Biochemist: The target is a bacterial ATP:cob(I)alamin adenosyltransferase: MSASLTYDTARRVLEAGIARAEEIGQPMNIAVVDDGGHLLAFGRMDGAIKASIDISTRKAVTSVLMALPTADLTPLVQPGAELYGLEQTAGGMVTFGGGVPLVRDGEIVGAVGVSAGSVEQDVTVATAAAAALEG

The starting nanobody, numbered sequentially, is: DVQLVESGGGVVQPGGSLRLSCVASGYYFGISDMGWYRQAPGKEREKVAHIVFSYNIYYADSAKGRFTISRDESKNTVYLQMNSLRPEDTAAYYCRAKSFFLKAEYWGQGTLVTVSS

Backbone model:
Amino acid sequence: MSASLTYDTARRVLEAGIARAEEIGQPMNIAVVDDGGHLLAFGRMDGAIKASIDISTRKAVTSVLMALPTADLTPLVQPGAELYGLEQTAGGMVTFGGGVPLVRDGEIVGAVGVSAGSVEQDVTVATAAAAALEG
Amino acid sequence: DVQLVESGGGVVQPGGSLRLSCVASGYYFGISDMGWYRQAPGKEREKVAHIVFSYNIYYADSAKGRFTISRDESKNTVYLQMNSLRPEDTAAYYCRAKSFFLKAEYWGQGTLVTVSS
């Protein structure tokens, strides 16, 4: 059984995301949740759009609940696609990129959600943050 | 139904190189983990390397520094570049794919790598 994601680990994930956001010049909101979807760490960079506070948190929760990057959900939720309507479940899911699972020892232990840039920028920052978990 | 097809195995001299490929096909969404295992005759199957989503990479100690795993998600393909091959690397190499979402695991039929003088 994998150990729970600690705050100290979540803070390192958050810091790695902030560093990548600074590197690309895009202020972000970054949320880190545990495997139950409960918030462990959050950062709002100066200048990040406030709507993305909630969006980043929901991306993280969506990612851990679905066991997938939120970008992987986008083609599945289009009209006529297999999971059309998914975003109306679980209190509201975000089905565009910027949420990614955190994986340790072959198990999902949490997720990170990033918002306030383009979807491509959000994904770039989120994957950099997630990569910091295991180095 | 997901199907994994390995290629790139063969016979090579010690110190040589091979590049293994594994293509995932069939109906599937949410492949989370792709990687390589190997099994020498009379031995247990062992993990060699895997890549999770596209940003977490693991290597067994025996592979570090000599093997490189990479993934082309647009082609649902994983590669294993094997350099500085040794006779001890002789084994059947198996591709494995896993979906955390579907809680499913898939295996290829294997490709044989023989390292001999």

Structural biologist: All structures and binding effects here are computed predictions, not measurements.

Biochemist: What does Y55I+F101I do? The binder's Tyr55 packs against the target's Val100, Thr127 and Ala130 and hydrogen-bonds to the Pro101 backbone, while its Phe101 touches target Met66 and Leu68.

Structural biologist: Predicted binding is weaker, and no reliable pose emerges. Isoleucine offers neither a broad ring nor a hydroxyl, which may explain the loss, though either mutation could be responsible.

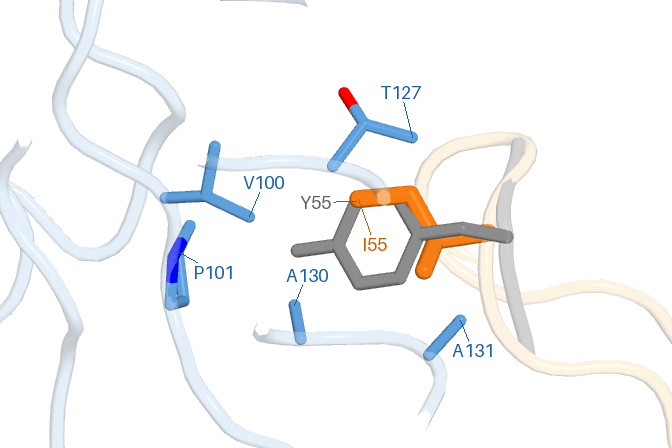
Y55I near target Val100, Pro101 and Ala130, with the old side chain gray, the new one orange and target residues blue. In every panel, a dashed line is a polar contact in that particular model; the discussion ignores those that don't recur across predictions.

Biochemist: And F29V+V52F+F100A? Binder Phe29 touches target Leu76, binder Val52 touches target Val103, and binder Phe100 lies against target Val103, Gly106 and Ile108.

Structural biologist: The combination is predicted to be harmful, leaving the placement uncertain. Removing two rings probably sacrifices nonpolar contact, and adding one at 52 could cause crowding.

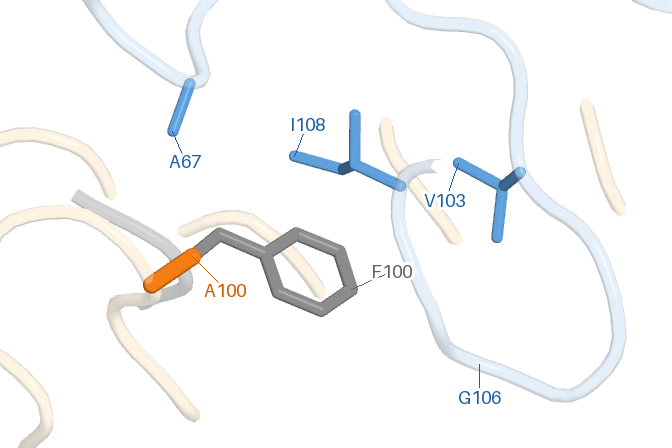
F100A beside target Val103, Gly106 and Ile108.

Biochemist: In Y27L+N56Q, binder Tyr27 starts with a hydrogen bond to target Glu82, and binder Asn56 only grazes target Val103, Ala130, Ala131 and Glu134. What happens?

Structural biologist: Predicted binding is about the same, so the baseline stays. Leu27 has no lasting contact, while Gln56 packs against target Val103 and hydrogen-bonds to its backbone. The changes may offset each other, or both may matter little.

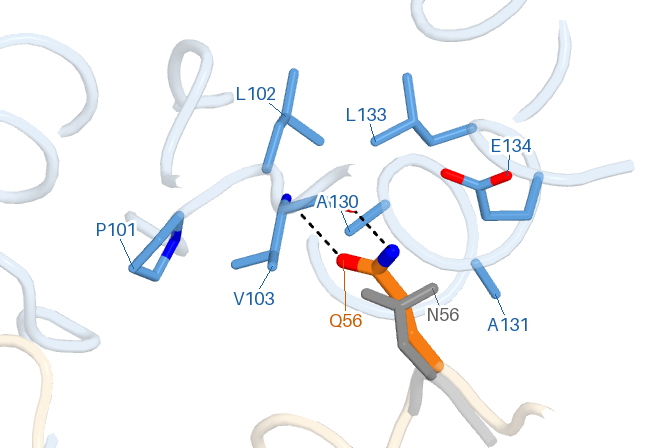
N56Q near target Val103, Ala130, Ala131 and Glu134.

Biochemist: What about F53Y? The binder's Phe53 sits against target Pro69, Pro101 and Val103.

Structural biologist: That single hydroxyl is predicted to be harmful, and the variant has no dependable pose. A polar group probably fits badly among these nonpolar side chains, where it would shed water without an obvious hydrogen-bond partner.

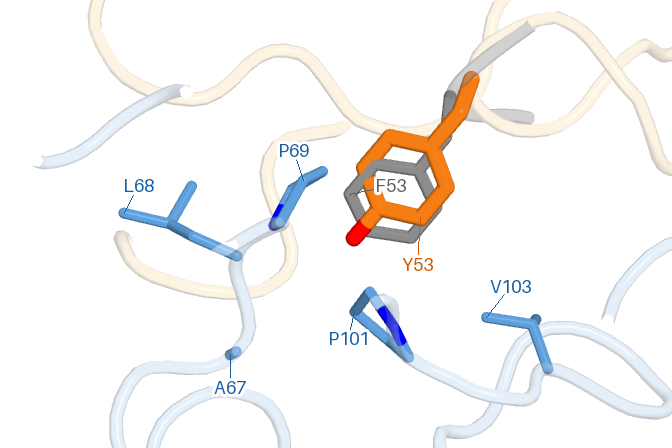
F53Y with target Pro69, Pro101 and Val103.

Biochemist: How does K98R+F100Y fare? Binder Lys98 brushes target Gly106, and binder Phe100 covers target Val103, Gly106 and Ile108.

Structural biologist: Predicted binding is stronger, making this the baseline. Arg98 rests against target Gly106, and Tyr100 keeps all three of the old ring's partners. Arginine's broad end may cover that loop better, but the gain could come from either mutation.

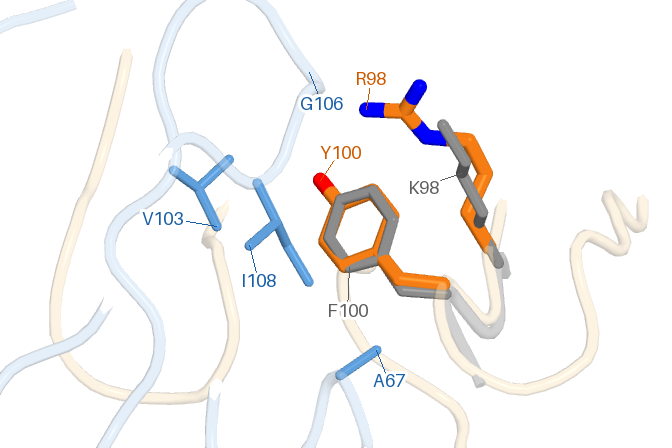
F100Y and K98R near target Val103, Gly106 and Ile108.

Biochemist: Binder Leu102 has no regular contact with the target. What does L102F do?

Structural biologist: It is predicted to be harmless but brings no gain, and is not kept. Phe102 also stays off the target, which probably explains the tolerance. Elsewhere, binder Phe29 picks up target Leu68.

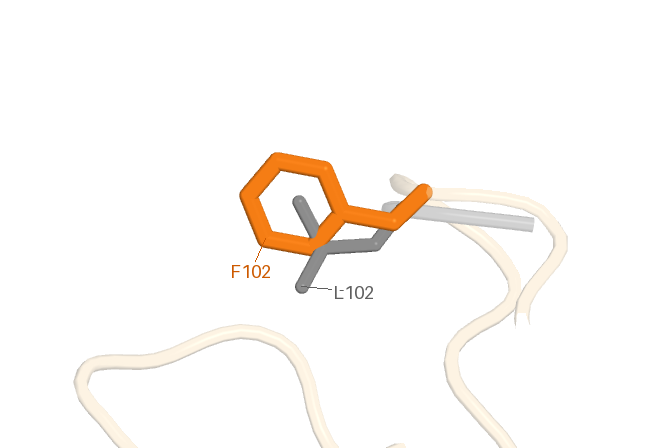
L102F, with no target residue close enough to draw.

Biochemist: And Y28T, where binder Tyr28 makes no consistent target contact?

Structural biologist: Predicted binding hardly moves, and the baseline stands. Thr28 makes none either, so the ring seems dispensable.

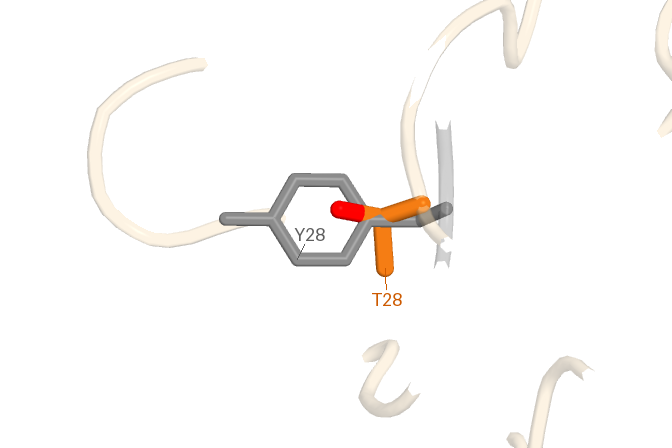
Y28T, with no target residue within drawing range.

Biochemist: Consider Y28I+Y58D+Y100F. Binder Tyr28 is off the target, binder Tyr58 touches target Gly135, and binder Tyr100 meets target Val103, Gly106 and Ile108.

Structural biologist: Predicted binding is essentially unchanged, so none is adopted. Ile28 and Asp58 make no steady contacts, and Phe100 keeps only target Ile108. Meanwhile, binder Tyr27 hydrogen-bonds to target Glu82, and binder Asn56 gains packing and a backbone hydrogen bond at target Val103. These may compensate, but either ring appears workable at 100.

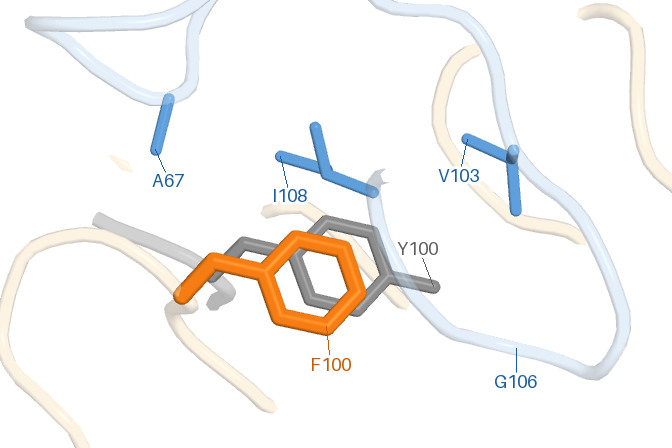
Y100F beside target Val103, Gly106 and Ile108.

Biochemist: What comes of V52I? Binder Val52 leans on target Val103.

Structural biologist: The mutation is predicted to be helpful and joins the baseline. Ile52 still touches target Val103, while binder Phe29 gains target Leu68, binder Phe53 gains target Ile108, and binder Tyr55 hydrogen-bonds to the target's Val103 backbone. Binder Tyr100 loses its Val103 contact. One extra carbon may fill space and settle the neighboring rings.

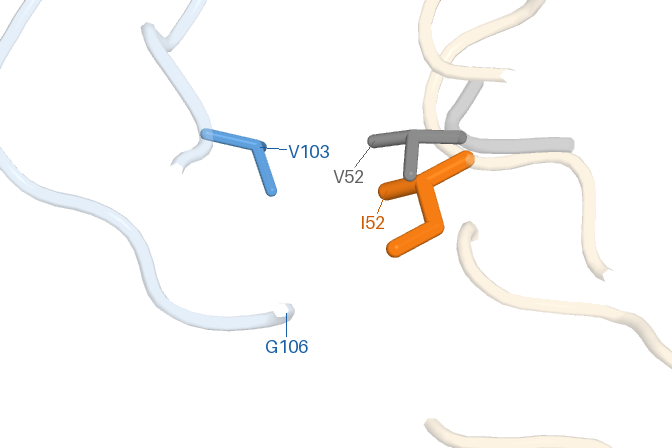
V52I next to target Val103 and Gly106.

Biochemist: And F53L+Y100L? Binder Phe53 now touches target Pro69, Pro101, Val103 and Ile108. Binder Tyr100 contacts target Gly106 and Ile108 and hydrogen-bonds to the Gly106 backbone.

Structural biologist: Predicted binding is much weaker, with no convincing pose. Leucine is nonpolar too, but probably cannot replace the reach and flat faces of these rings.

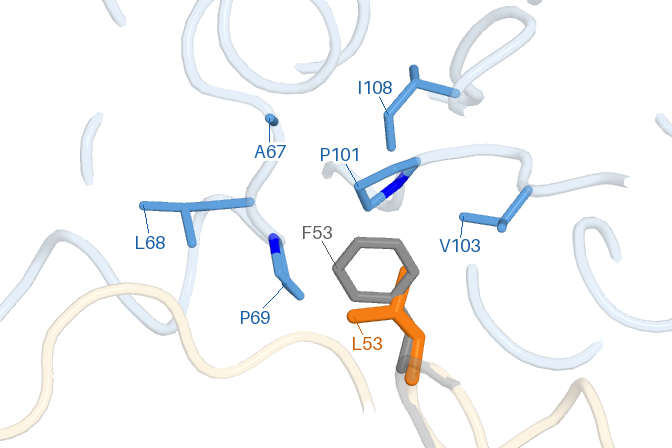
F53L among target Pro69, Pro101, Val103 and Ile108.

Biochemist: What of Y55W+N56D+Y100L? Binder Tyr55 touches target Val100, Ala130 and Ala131 and hydrogen-bonds to the Pro101 and Val103 backbone. Binder Asn56 packs against and hydrogen-bonds to target Val103, and binder Tyr100 engages target Gly106 and Ile108.

Structural biologist: Together they are predicted to be harmful. Trp55 covers target Val100, Pro101, Thr127, Ala130 and Ala131 but loses both hydrogen bonds. Asp56 puts a negative charge near target Glu134, and Leu100 retains only target Ile108. Lost hydrogen bonds and repulsion plausibly outweigh the wider packing.

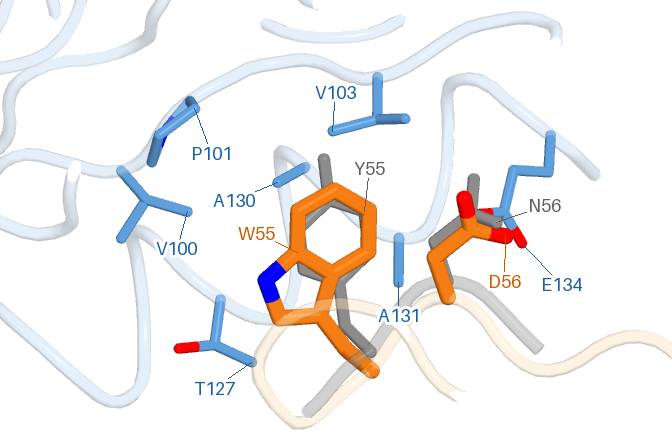
Y55W and N56D near target Val100, Pro101, Val103 and Glu134.

Biochemist: How about S32P+F53L+Y55W? Binder Ser32 skims target Leu68, binder Phe53 sits by target Pro69, Pro101, Val103 and Ile108, and binder Tyr55 links the target's Val100 strand and Ala130 helix.

Structural biologist: Far weaker binding is predicted, and the pose is unresolved. Proline could distort the first binding loop. Both Leu53 variants also lack a reliable pose, casting suspicion on that mutation without isolating it.

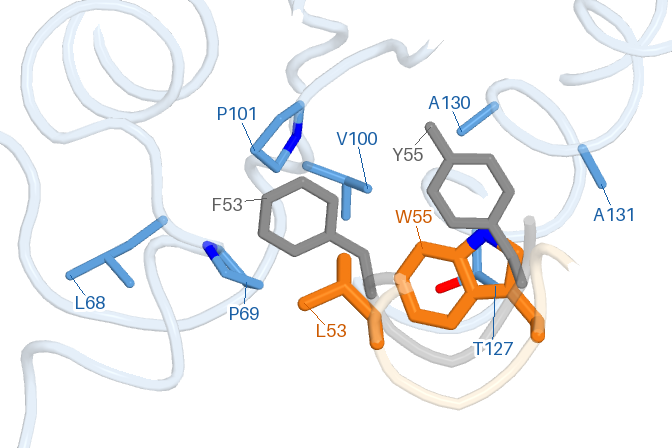
F53L and Y55W, laid onto the earlier design's pose, near target Pro69, Val100, Pro101 and Ala130.

Biochemist: In Y28T+D33F, neither binder Tyr28 nor Asp33 has a stable target contact. What is the result?

Structural biologist: Predicted binding is stronger, and both enter the baseline. Neither new residue settles on the target. Binder Ile52 gains target Gly106, while binder Tyr55 loses its hydrogen bond to target Val103. Y28T alone is neutral on an earlier baseline, hinting at D33F, but the contacts don't explain the gain.

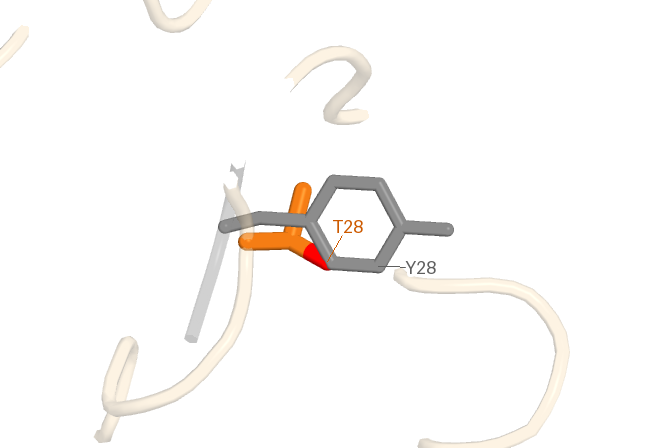
Y28T, with no target residue near enough to show.

Biochemist: What about Y27G+Y100N? Binder Tyr27 now just brushes target Glu82, while binder Tyr100 touches target Ile108 and hydrogen-bonds to the Gly106 backbone.

Structural biologist: The pair is predicted to be very harmful. Gly27 makes no steady contact, Asn100 hardly reaches target Ile108, and binder Arg98 loses a salt bridge with target Glu107. Losing the ring at 100 is the likelier cause, although glycine could loosen the other loop.

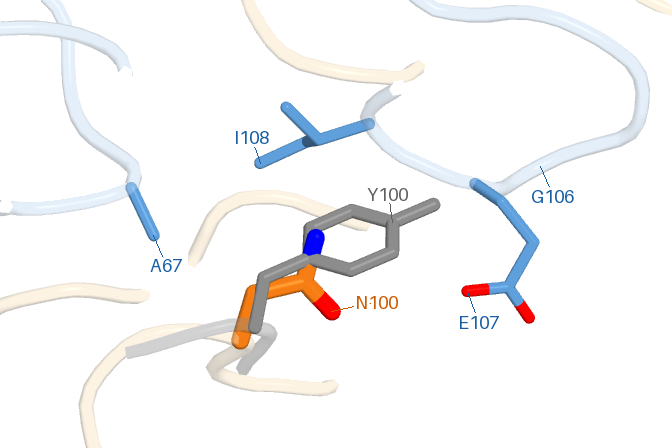
Y100N near target Gly106, Glu107 and Ile108.

Biochemist: And S32D+S54E+K103G? Binder Ser32 lightly touches target Leu68, while binder Ser54 and Lys103 have no persistent target contacts.

Structural biologist: Stronger binding is predicted, so this becomes the baseline. Glu54 and Gly103 stay off the target, and Asp32 lies near target Asp72, where like charges should repel. The contacts leave this improvement unexplained, and no single mutation can take the credit.

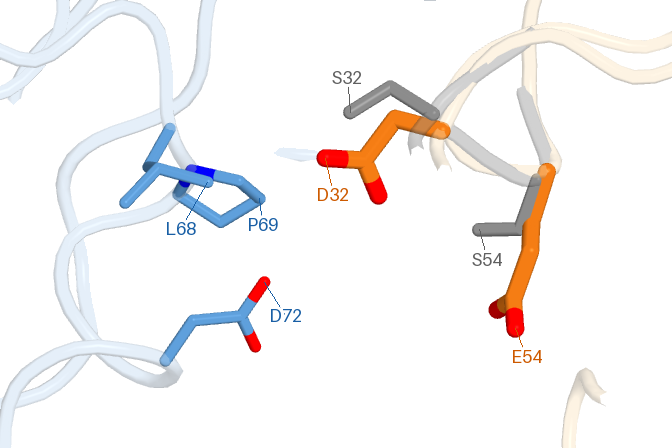
S32D and S54E with target Leu68, Pro69 and Asp72.

Biochemist: What does Y100H+F101V do? Binder Tyr100 packs against target Gly106 and Ile108 with its backbone hydrogen bond to Gly106, and binder Phe101 touches target Met66 and Leu68.

Structural biologist: Predicted binding is far weaker. His100 keeps only target Ile108, and Val101 contacts target Ala67 and Leu68, losing Met66. Binder Phe29 and Asp32 no longer meet target Asp72, and the salt bridge from binder Arg98 to target Glu107 disappears. Smaller side chains probably support this loop less well, unsettling the wider interface.

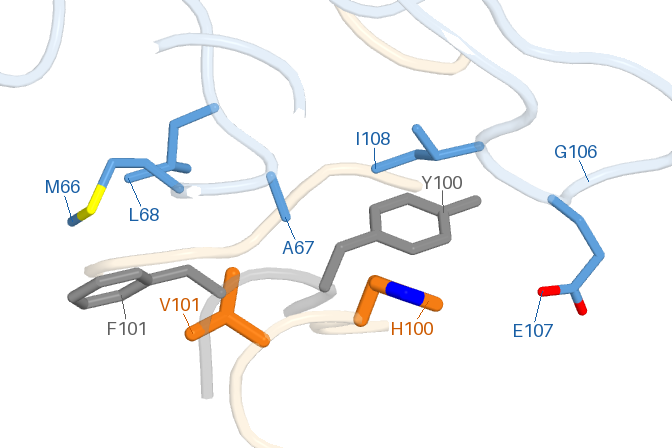
Y100H and F101V near target Met66, Leu68, Gly106 and Ile108.

Biochemist: And N56D+Y100P? Binder Asn56 touches target Val103 and hydrogen-bonds to its backbone, while binder Tyr100 engages target Gly106 and Ile108.

Structural biologist: This variant is predicted to be severely harmful, and no trustworthy pose remains. Aspartate lacks the amide's hydrogen-bond donor and may repel target Glu134, while proline removes the aromatic ring and constrains the backbone.

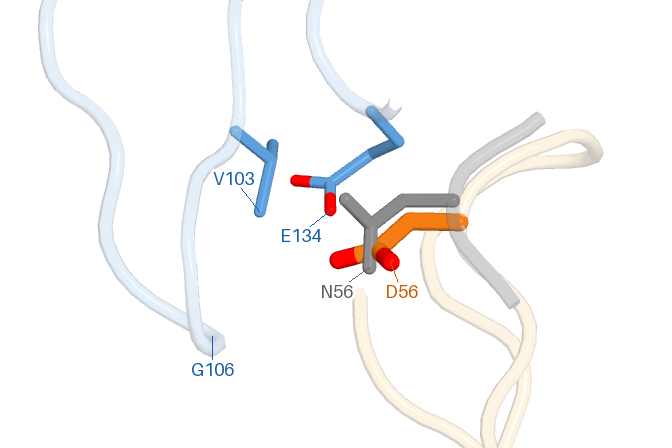
N56D near target Val103, Gly106 and Glu134.

Biochemist: Which design comes out best?

Structural biologist: The one carrying Y28T+S32D+D33F+V52I+S54E+K98R+F100Y+K103G, with a confidently modelled interface and far stronger predicted binding than the start: DVQLVESGGGVVQPGGSLRLSCVASGYTFGIDFMGWYRQAPGKEREKVAHIIFEYNIYYADSAKGRFTISRDESKNTVYLQMNSLRPEDTAAYYCRARSYFLGAEYWGQGTLVTVSS

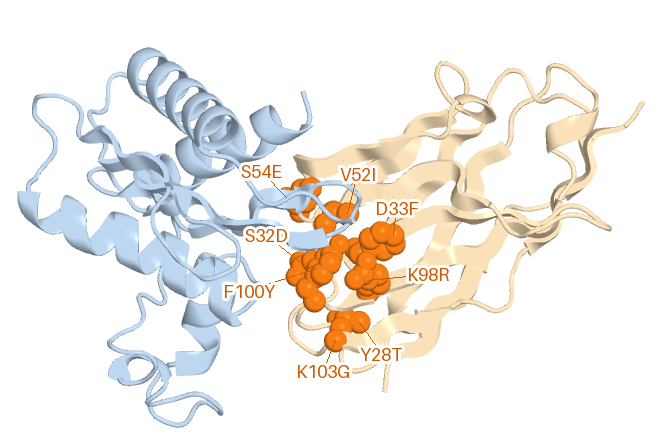
The final complex, with the target pale blue, the binder pale orange and side chains that differ from the start as orange spheres.

Biochemist: So what does this target want from a binder?

Structural biologist: The predictions favor aromatic rings over its nonpolar patches, with hydrogen bonds to exposed backbone. Binder Phe53 covers target Pro69, Pro101, Val103 and Ile108, with Ile52 beside it on target Val103 and Gly106. These two preferences have the clearest support, coming from single mutations.

Binder Tyr55 spans the target's strand and helix and hydrogen-bonds to Pro101, while a neutral amide at binder 56 suits the target's Val103 backbone. Tyrosine or phenylalanine at binder 100 covers target Ile108, and binder Arg98 hydrogen-bonds to target Gly106 and pairs with Glu107. Binder Phe101 and Phe29 cover the region around target Leu68.

The predictions argue against a hydroxyl on Phe53 and, from combined mutations only, against shrinking the contacting rings, tryptophan at 55, or aspartate at 56 near target Glu134. Positions away from the target allow more freedom, and some gains involve them for reasons the contacts do not reveal.